The target is the phosphatase NudJ from Pseudomonadota. Its binding site spans strands, loops and helices, and mixes hydrophobic side chains with charged and polar groups.

Target sequence: MRTRPASRLIVLSPENHVLLFSFCHKDDALSGNAYWATPGGGLEHNESYEQAALRELFEETGLTRTTAGPQIASRNFKMMLPSGETVLAEERFFIINADKSDIDRSRWTSNEKKVIRDHHWWTIEELKYTNEIIFPLDLIIEIIERKLIGTPASNLFK

The starting design is a 69-residue helical minibinder: MDEHYERLVSRDDLLQLMMIYEALYRDHPEIQAFLAEERARVLASRRGDYREQLRRLRRRVRALRDRAQ

The two are predicted to dock like this:
């Protein structure tokens, strides 16, 4: 099974709302599936995880940063790509703080425009009580809760 | 410190595997019915760890798949 390295971005507003994109698959191997997920995507040829994080951040939100900061989490899991290929996803997560007004969706790729339906800034209460499928749900809640009690994000992950 | 944290199975991990099974077994009505039922159960509750649920999911899908031979 092929490994697929990817970078994910937990983009937080000053109010600790998290930016998620709504995905709805209709014409690929994942057809019939709908969920919300963090911004991000697979590494391109010769990219580091940080380079991929910054590229995906710019492409999906218009935000520019010189660094993604420390990696705050990693996870490995089996996933199916829209192609129908099953891969071992190797995801690494970064936190980006941003104002909601700074988001620009005009640079979405043609593939993103086909699958991504919308964006929403989720509150922690919405996350806790939603019946929607969210990736990653538990990690996001944990990050927000620790920030609200003053624990630095770098201490969240073991 | 090189302490390795034993990995819990998240709700996300379970839901992701169910999405894989939905795609792999699209033409298998019994597996589709089971997955729909299991997804509804998972979405209705919250847990800190889903390791047992993942093992049961794998066992049940395998059993249903093997009956269809």
């Amino acid at each position: 099974m092929r490994t697929r390295p990817a970078s994910r971005l937990i983009v937080l507003s000053p109010e600790n709302h998290v930016l998620l994109f709504s995905f709805c698959h209709k014409d690929d191997a994942l057809s019939g599936n709908a969920y919300w997920a963090t911004p991000g995507g697979g590494l391109e040829h010769n990219e580091s995880y940080e380079q991929a994080a910054l590229r995906e951040l710019f492409e999906e939100t218009g935000l520019t940063r010189t660094t993604a900061g420390p990696q705050i989490a990693s996870r490995n899991f089996k996933m199916m790509l829209p192609s129908g290929e099953t891969v071992l996803a190797e995801e690494r997560f970064f936190i980006i703080n941003a104002d909601k007004s700074d988001i620009d969706r005009s640079r979405w790729t043609s593939n993103e425009k086909k699958v991504i339906r919308d964006h929403h800034w989720w509150t922690i209460e919405e996350l806790k009580y939603t019946n929607e499928i969210i990736f990653p749900l538990d990690l996001i809640i944990e990050i927000i809760e620790r920030k609200l009690i003053g624990t630095p994000a770098s201490n969240l992950f073991k | 410190m090189d302490e390795h944290y034993e990995r819990l199975v998240s709700r996300d991990d379970l839901l992701q595997l169910m999405m894989i099974y939905e795609a792999l077994y699209r033409d298998h009505p019994e597996i589709q019915a089971f997955l729909a039922e299991e997804r509804a159960r998972v979405l209705a509750s919250r847990r800190g760890d889903y390791r047992e649920q993942l093992r049961r999911l794998r066992r049940r899908v395998r059993a249903l798949r093997d009956r269809a031979q």

All structures and binding effects described here are computed, and none is measured. Each trial makes one mutation in the running best, initially the starting design, and only improvements are carried forward.

## Trial 1: position 39

With lysine in place of Arg39, is the binder predicted to bind less or more avidly than the running best? About equally, so arginine stays. On helix 2, arginine grazes the target's Ile133, while lysine rests against it. Both are long and positive, which may make them interchangeable here.

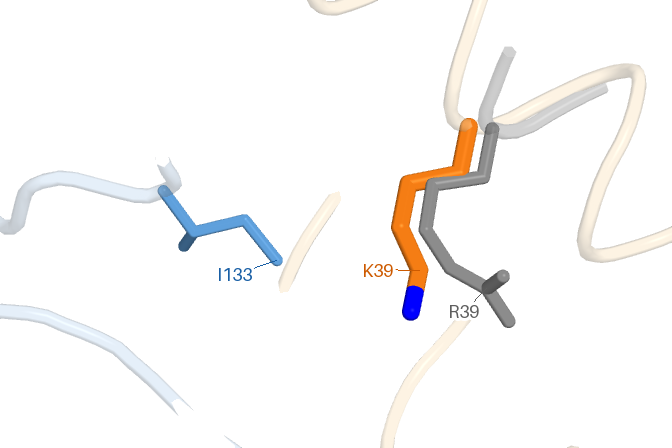
Lysine (orange) in place of Arg39 (gray), with the target's Ile133 (blue). In every panel, a dashed line is a polar contact in that particular model; the description keeps to bonds found in a majority of the models.

## Trial 2: position 12

Would you agree or disagree that serine in place of Asp12 improves binding? Disagree; predicted binding is worse. From helix 1, aspartate forms a salt bridge with the target's Arg75, lies against Phe135 and Pro136, and hydrogen-bonds to the Leu137 backbone. The serine variant cannot be placed reliably, but losing the charge pair is a plausible cause.

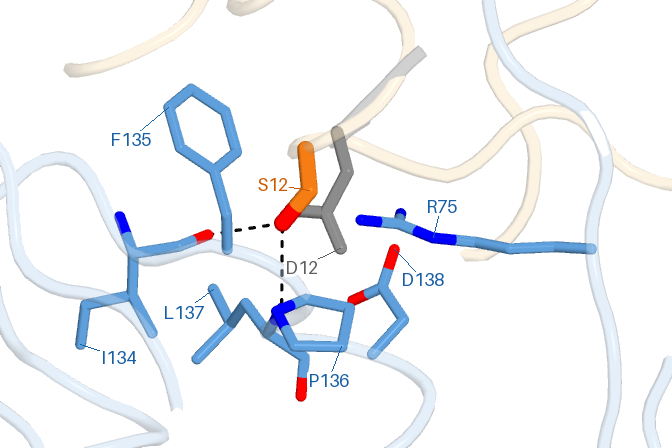
Serine in place of Asp12, with the target's Arg75 and Ile134 through Asp138.

## Trial 3: position 5

Does glutamate in place of Tyr5 reduce the binder's hold on the target? No, the modelled hold is much the same, and tyrosine stays. This helix 1 residue only brushes the target's Lys158, and glutamate finds no lasting partner. The binder's Arg46 also loses its hydrogen bond to the target's Leu127 backbone, at no evident cost.

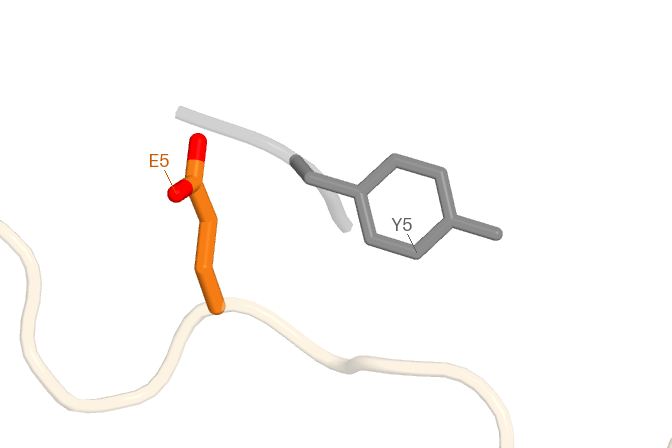
Glutamate in place of Tyr5, with the old binder overlaid on the new pose and no target residue near enough to draw.

## Trial 4: position 16

How does binding shift, if at all, with histidine in place of Gln16? It is predicted to shift upward, and His16 joins the running best. This helix 1 position keeps the target's Phe77 and trades Met79 for Phe135. A ring may suit these aromatic neighbours, even though the binder's Asp12 loses contact with the target's Pro136 and Leu137.

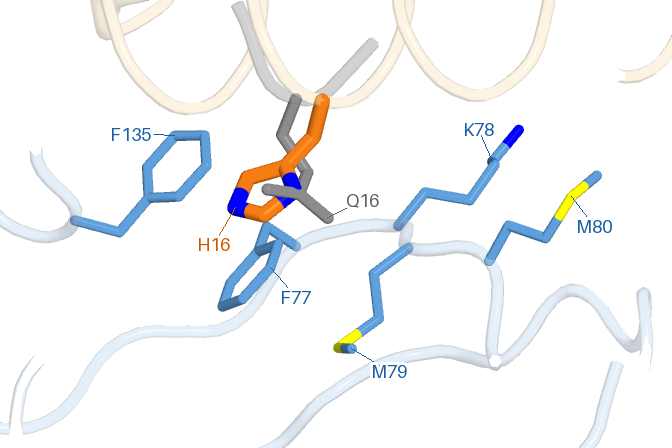
Histidine in place of Gln16, with the target's Phe77, Met79 and Phe135.

## Trial 5: position 13

Does arginine in place of Asp13 make binding less or more avid? More avid, by prediction, so Arg13 is carried forward. Aspartate, on helix 1, scarcely reaches the target's Asn76 and Phe77. Arginine hydrogen-bonds to the Asn76 backbone and lies against Phe77, probably helped by its length. The binder's His4 also gains a hydrogen bond to the target's Glu142, and the binder's Tyr5 settles against the target's Arg75 and Phe157.

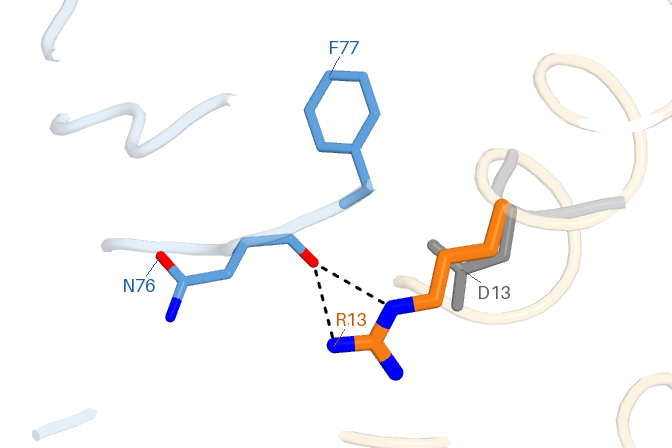
Arginine in place of Asp13, with the target's Asn76 and Phe77.

## Trial 6: position 26

Would you agree that leucine in place of Arg26 makes a better binder? No, computed binding is far worse. This loop arginine hydrogen-bonds to the target's backbone at Ala29 and Ser31, which leucine's side chain cannot do. Leucine keeps no stable contact, the pose moves, and the binder's Arg13 leaves the target's Phe77, suggesting that Arg26 is an anchor.

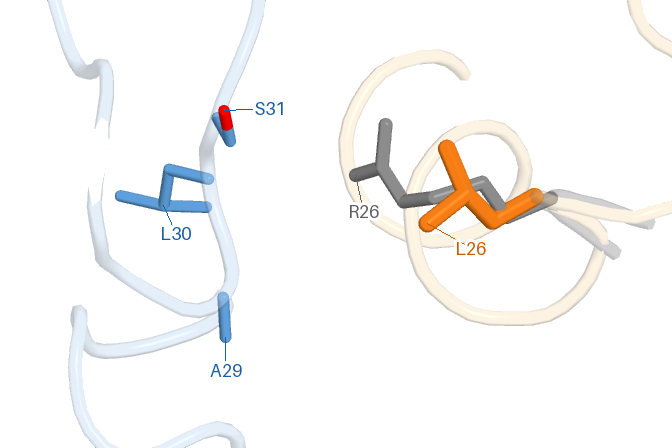
Leucine in place of Arg26, with the target's Ala29, Leu30 and Ser31.

## Trial 7: position 4

Does alanine in place of His4 loosen the binder's hold? No, the predicted hold is about equal, and histidine stays. Alanine, early in helix 1, gives up the hydrogen bond to the target's Glu142 and just skims Phe157. A new hydrogen bond from the binder's Tyr5 to the target's Asn76 backbone may compensate.

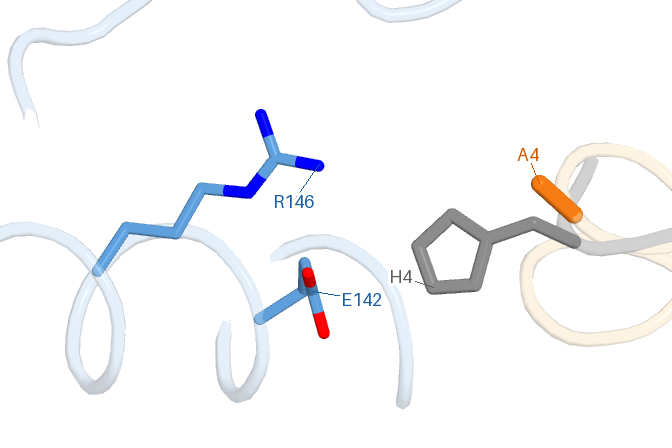
Alanine in place of His4, with the target's Glu142 and Arg146.

## Trial 8: position 43

Which way, if any, does binding move with serine in place of Leu43? It is predicted to fall sharply. Leucine on helix 2 sits against the target's Ile133, a hydrophobic pairing that small, polar serine is unlikely to replace. No dependable pose emerges for the variant, so this explanation is tentative.

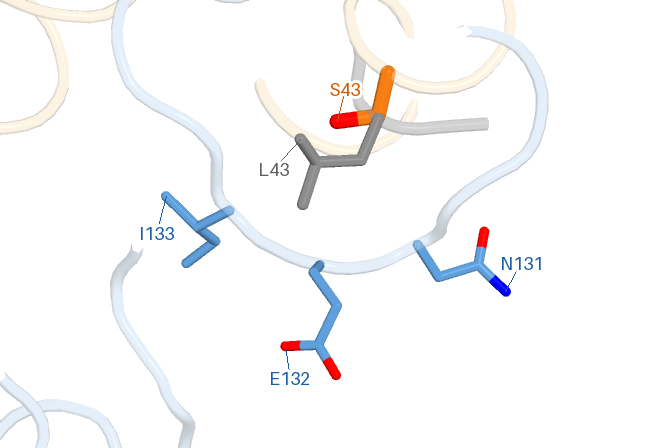
Serine in place of Leu43, with the target's Asn131, Glu132 and Ile133.

## Trial 9: position 11

Is binding less or more avid with phenylalanine in place of Arg11? Less avid, as modelled. Arginine on helix 1 lightly touches the target's Leu137 and Asp138, whereas phenylalanine packs against Leu137. However, the binder's Arg13 leaves the target's Phe77, and the binder's Arg46 loses hydrogen bonds to the target's Leu127 and Lys128. These losses may outweigh the added packing.

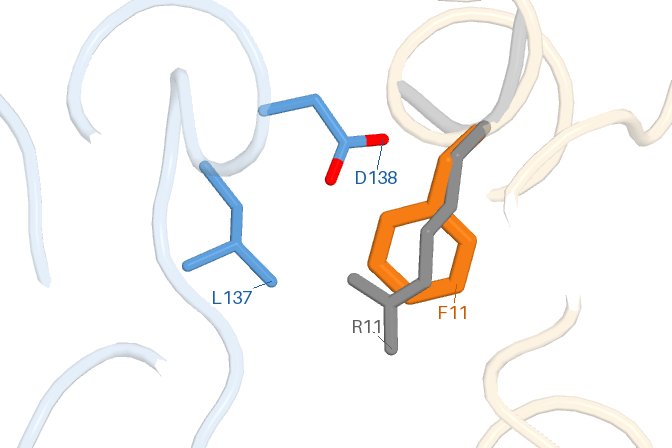
Phenylalanine in place of Arg11, with the target's Leu137 and Asp138.

## Trial 10: position 12

Would you agree or disagree that glutamate in place of Asp12 beats the running best? Disagree; it is predicted to bind worse. Glutamate keeps the salt bridge to the target's Arg75 and the packing with Phe135, but comes close to the target's Glu91. Its extra length probably brings repulsion between the negative charges.

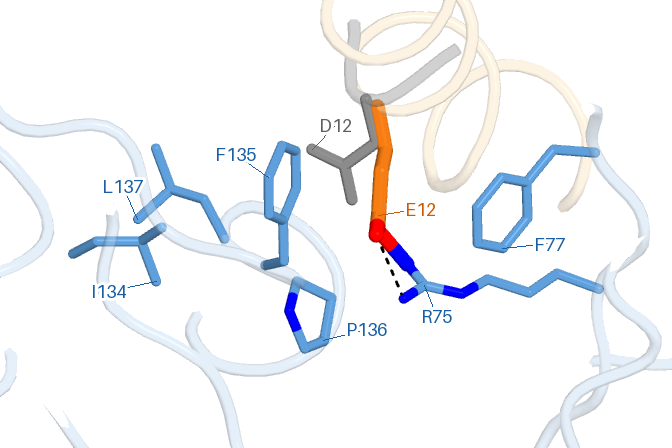
Glutamate in place of Asp12, with the target's Arg75, Phe77 and Phe135.

## Trial 11: position 46

Does threonine in place of Arg46 weaken the hold on the target? Yes, the computed hold is reduced. This loop arginine hydrogen-bonds to the target's backbone at Leu127, Lys128 and Thr130, around a helix end. Threonine makes no persistent contact, presumably because it is too short.

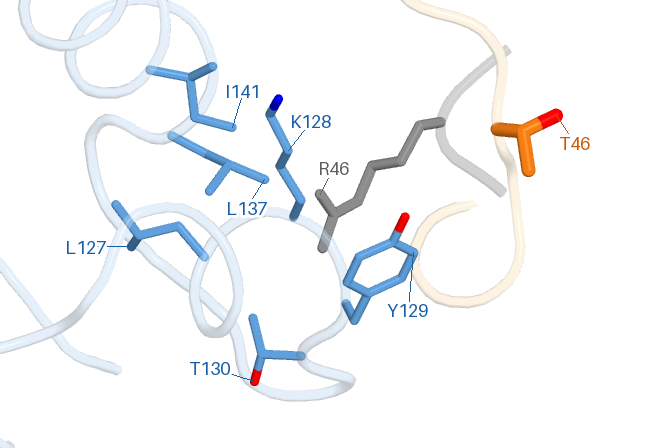
Threonine in place of Arg46, with the target's Leu127 through Thr130.

## Trial 12: position 5

How does binding shift, if at all, with glutamine in place of Tyr5? Predicted binding hardly shifts, so tyrosine remains. Tyrosine now leans on the target's Arg75 and Phe157, while glutamine only grazes Leu156, Phe157 and Lys158. The ring's packing seems dispensable.

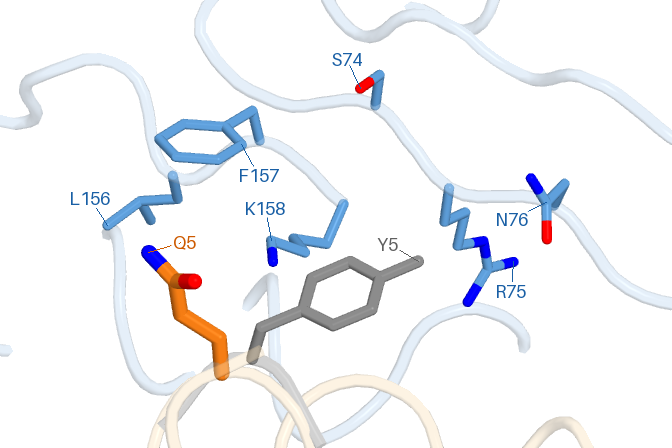
Glutamine in place of Tyr5, with the target's Arg75 and Leu156 through Lys158.

## Trial 13: position 16

With glutamate in place of His16, does the design bind less or more avidly? Less avidly, the prediction says. Both residues meet the target's Phe77 and Phe135, so the trouble may be a negative charge in nonpolar surroundings. The binder's Val9, Arg13 and Arg46 also lose contacts with the target's Arg75, Phe77 and Leu127, respectively.

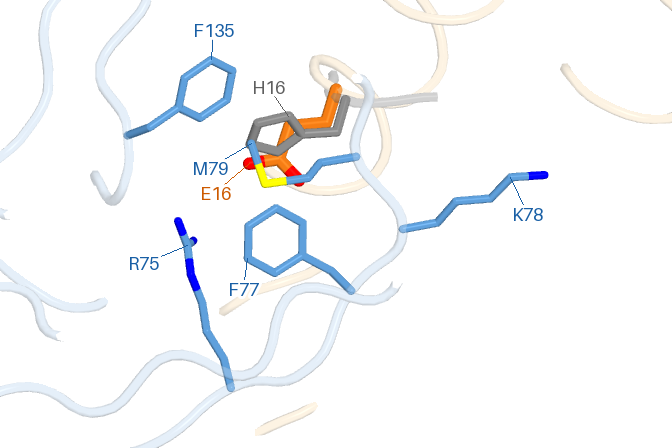
Glutamate in place of His16, with the target's Phe77, Met79 and Phe135.

## Trial 14: position 43

Would you agree that asparagine in place of Leu43 improves on the running best? No, modelled binding is worse. Asparagine exchanges packing against the target's Ile133 for a hydrogen bond to the Asn131 backbone. That bond may explain why it suffers less than serine, but both results point to a need for hydrophobic contact.

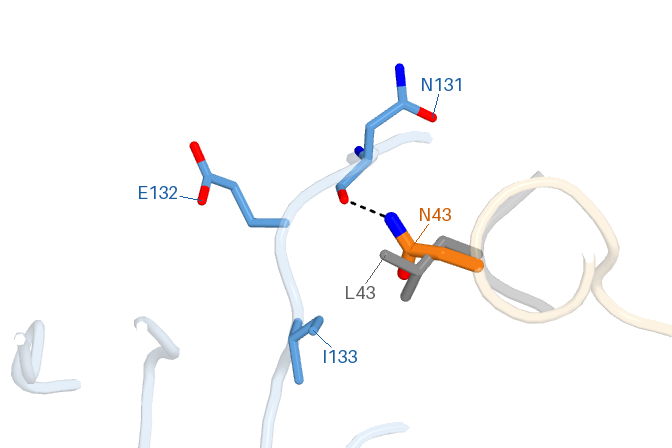
Asparagine in place of Leu43, with the target's Asn131, Glu132 and Ile133.

## Trial 15: position 5

Does valine in place of Tyr5 reduce how well the binder holds on? No, the expected hold is about the same, and tyrosine stays. Valine gives up the target's Arg75 and Phe157 for a faint touch on Ser74, again suggesting that this position contributes little.

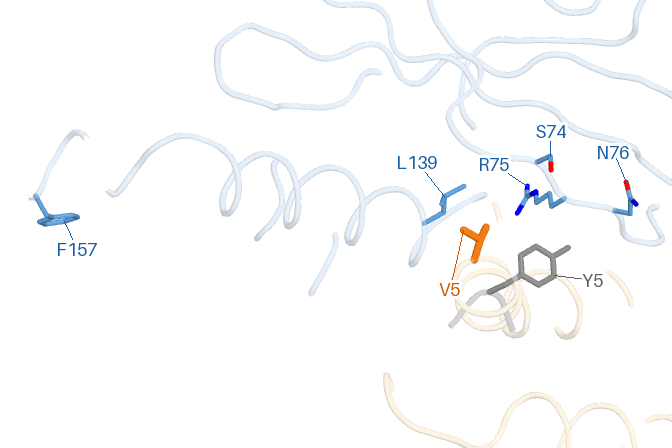
Valine in place of Tyr5, with the target's Ser74, Arg75 and Phe157.

## Trial 16: position 16

What shift in binding, if any, comes with glutamine in place of His16? Almost none is predicted, and histidine stays. Restored glutamine meets the target's Phe77 and Phe135 as histidine does, though the binder's Arg13 slips off that Phe77. Histidine's earlier advantage may depend on context: with Arg13 present, glutamine also reaches the target's Phe135.

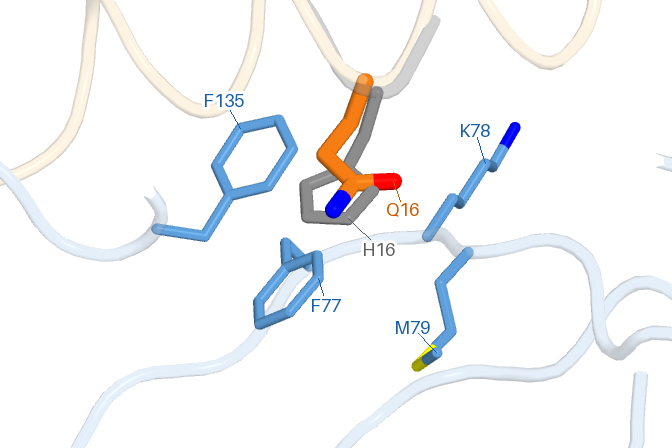
Glutamine in place of His16, with the target's Phe77, Met79 and Phe135.

## Trial 17: position 17

Does glutamate in place of Leu17 give less or more avid binding? It is predicted to be more avid, and Glu17 enters the running best. Leucine on helix 1 has no regular partner, whereas glutamate forms a salt bridge with the target's Lys78. The binder's Arg11 and Asp12 also gain packing against the target's Leu137 and Pro136, respectively. These gains apparently outweigh having the binder's Arg58 near the like charge of the target's Lys78.

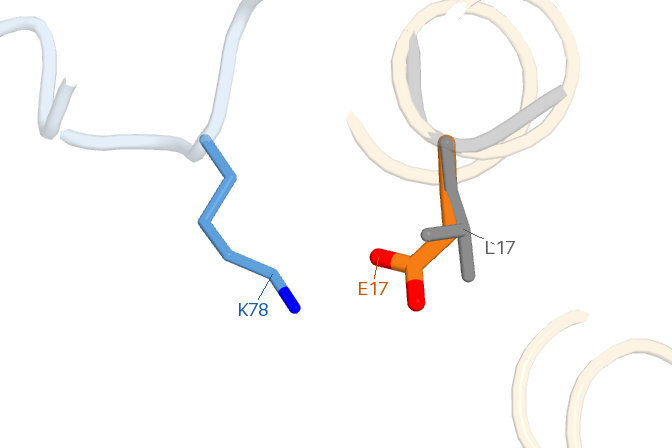
Glutamate in place of Leu17, with the target's Lys78.

## Trial 18: position 28

Would you agree or disagree that tyrosine in place of His28 makes a better binder? Disagree; predicted binding is about equal, so histidine remains. Neither residue engages the target consistently from this loop, and contacts gained and lost elsewhere have no clear net effect.

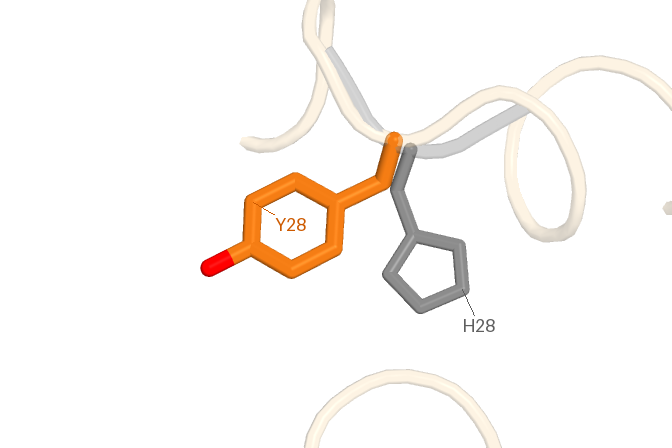
Tyrosine in place of His28, with no target residue near enough to draw.

## The resulting design

The overall best carries arginine in place of Asp13, histidine in place of Gln16 and glutamate in place of Leu17. It is predicted to bind far better than the start, with a confidently modelled interface.

Final sequence: MDEHYERLVSRDRLLHEMMIYEALYRDHPEIQAFLAEERARVLASRRGDYREQLRRLRRRVRALRDRAQ

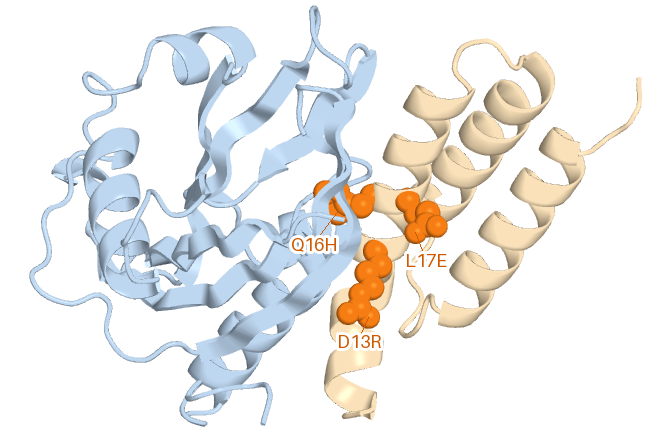
The final complex, with the target pale blue, the binder pale orange and the mutated side chains as orange spheres.

## What does this target want from a binder?

The predictions favor a helix 1 that matches both charge and reach: a short acid at 12 for the target's Arg75, arginine at 13 for its Asn76 backbone, and glutamate at 17 for its Lys78. Histidine or glutamine at 16 suits the target's Phe77 and Phe135. The binder's Leu15, Met19, Ile20 and Ala23 add hydrophobic packing, though no trial tests them.

Beyond that helix, the predictions favor arginines at 26 and 46 to hydrogen-bond to the target's backbone, and leucine at 43 against its Ile133. Binder positions 4, 5, 28 and 39 tolerate the mutations tried. The changes to avoid, by prediction, are losing either loop arginine, a polar residue at 43, serine or glutamate at 12, an acid at 16 and phenylalanine at 11.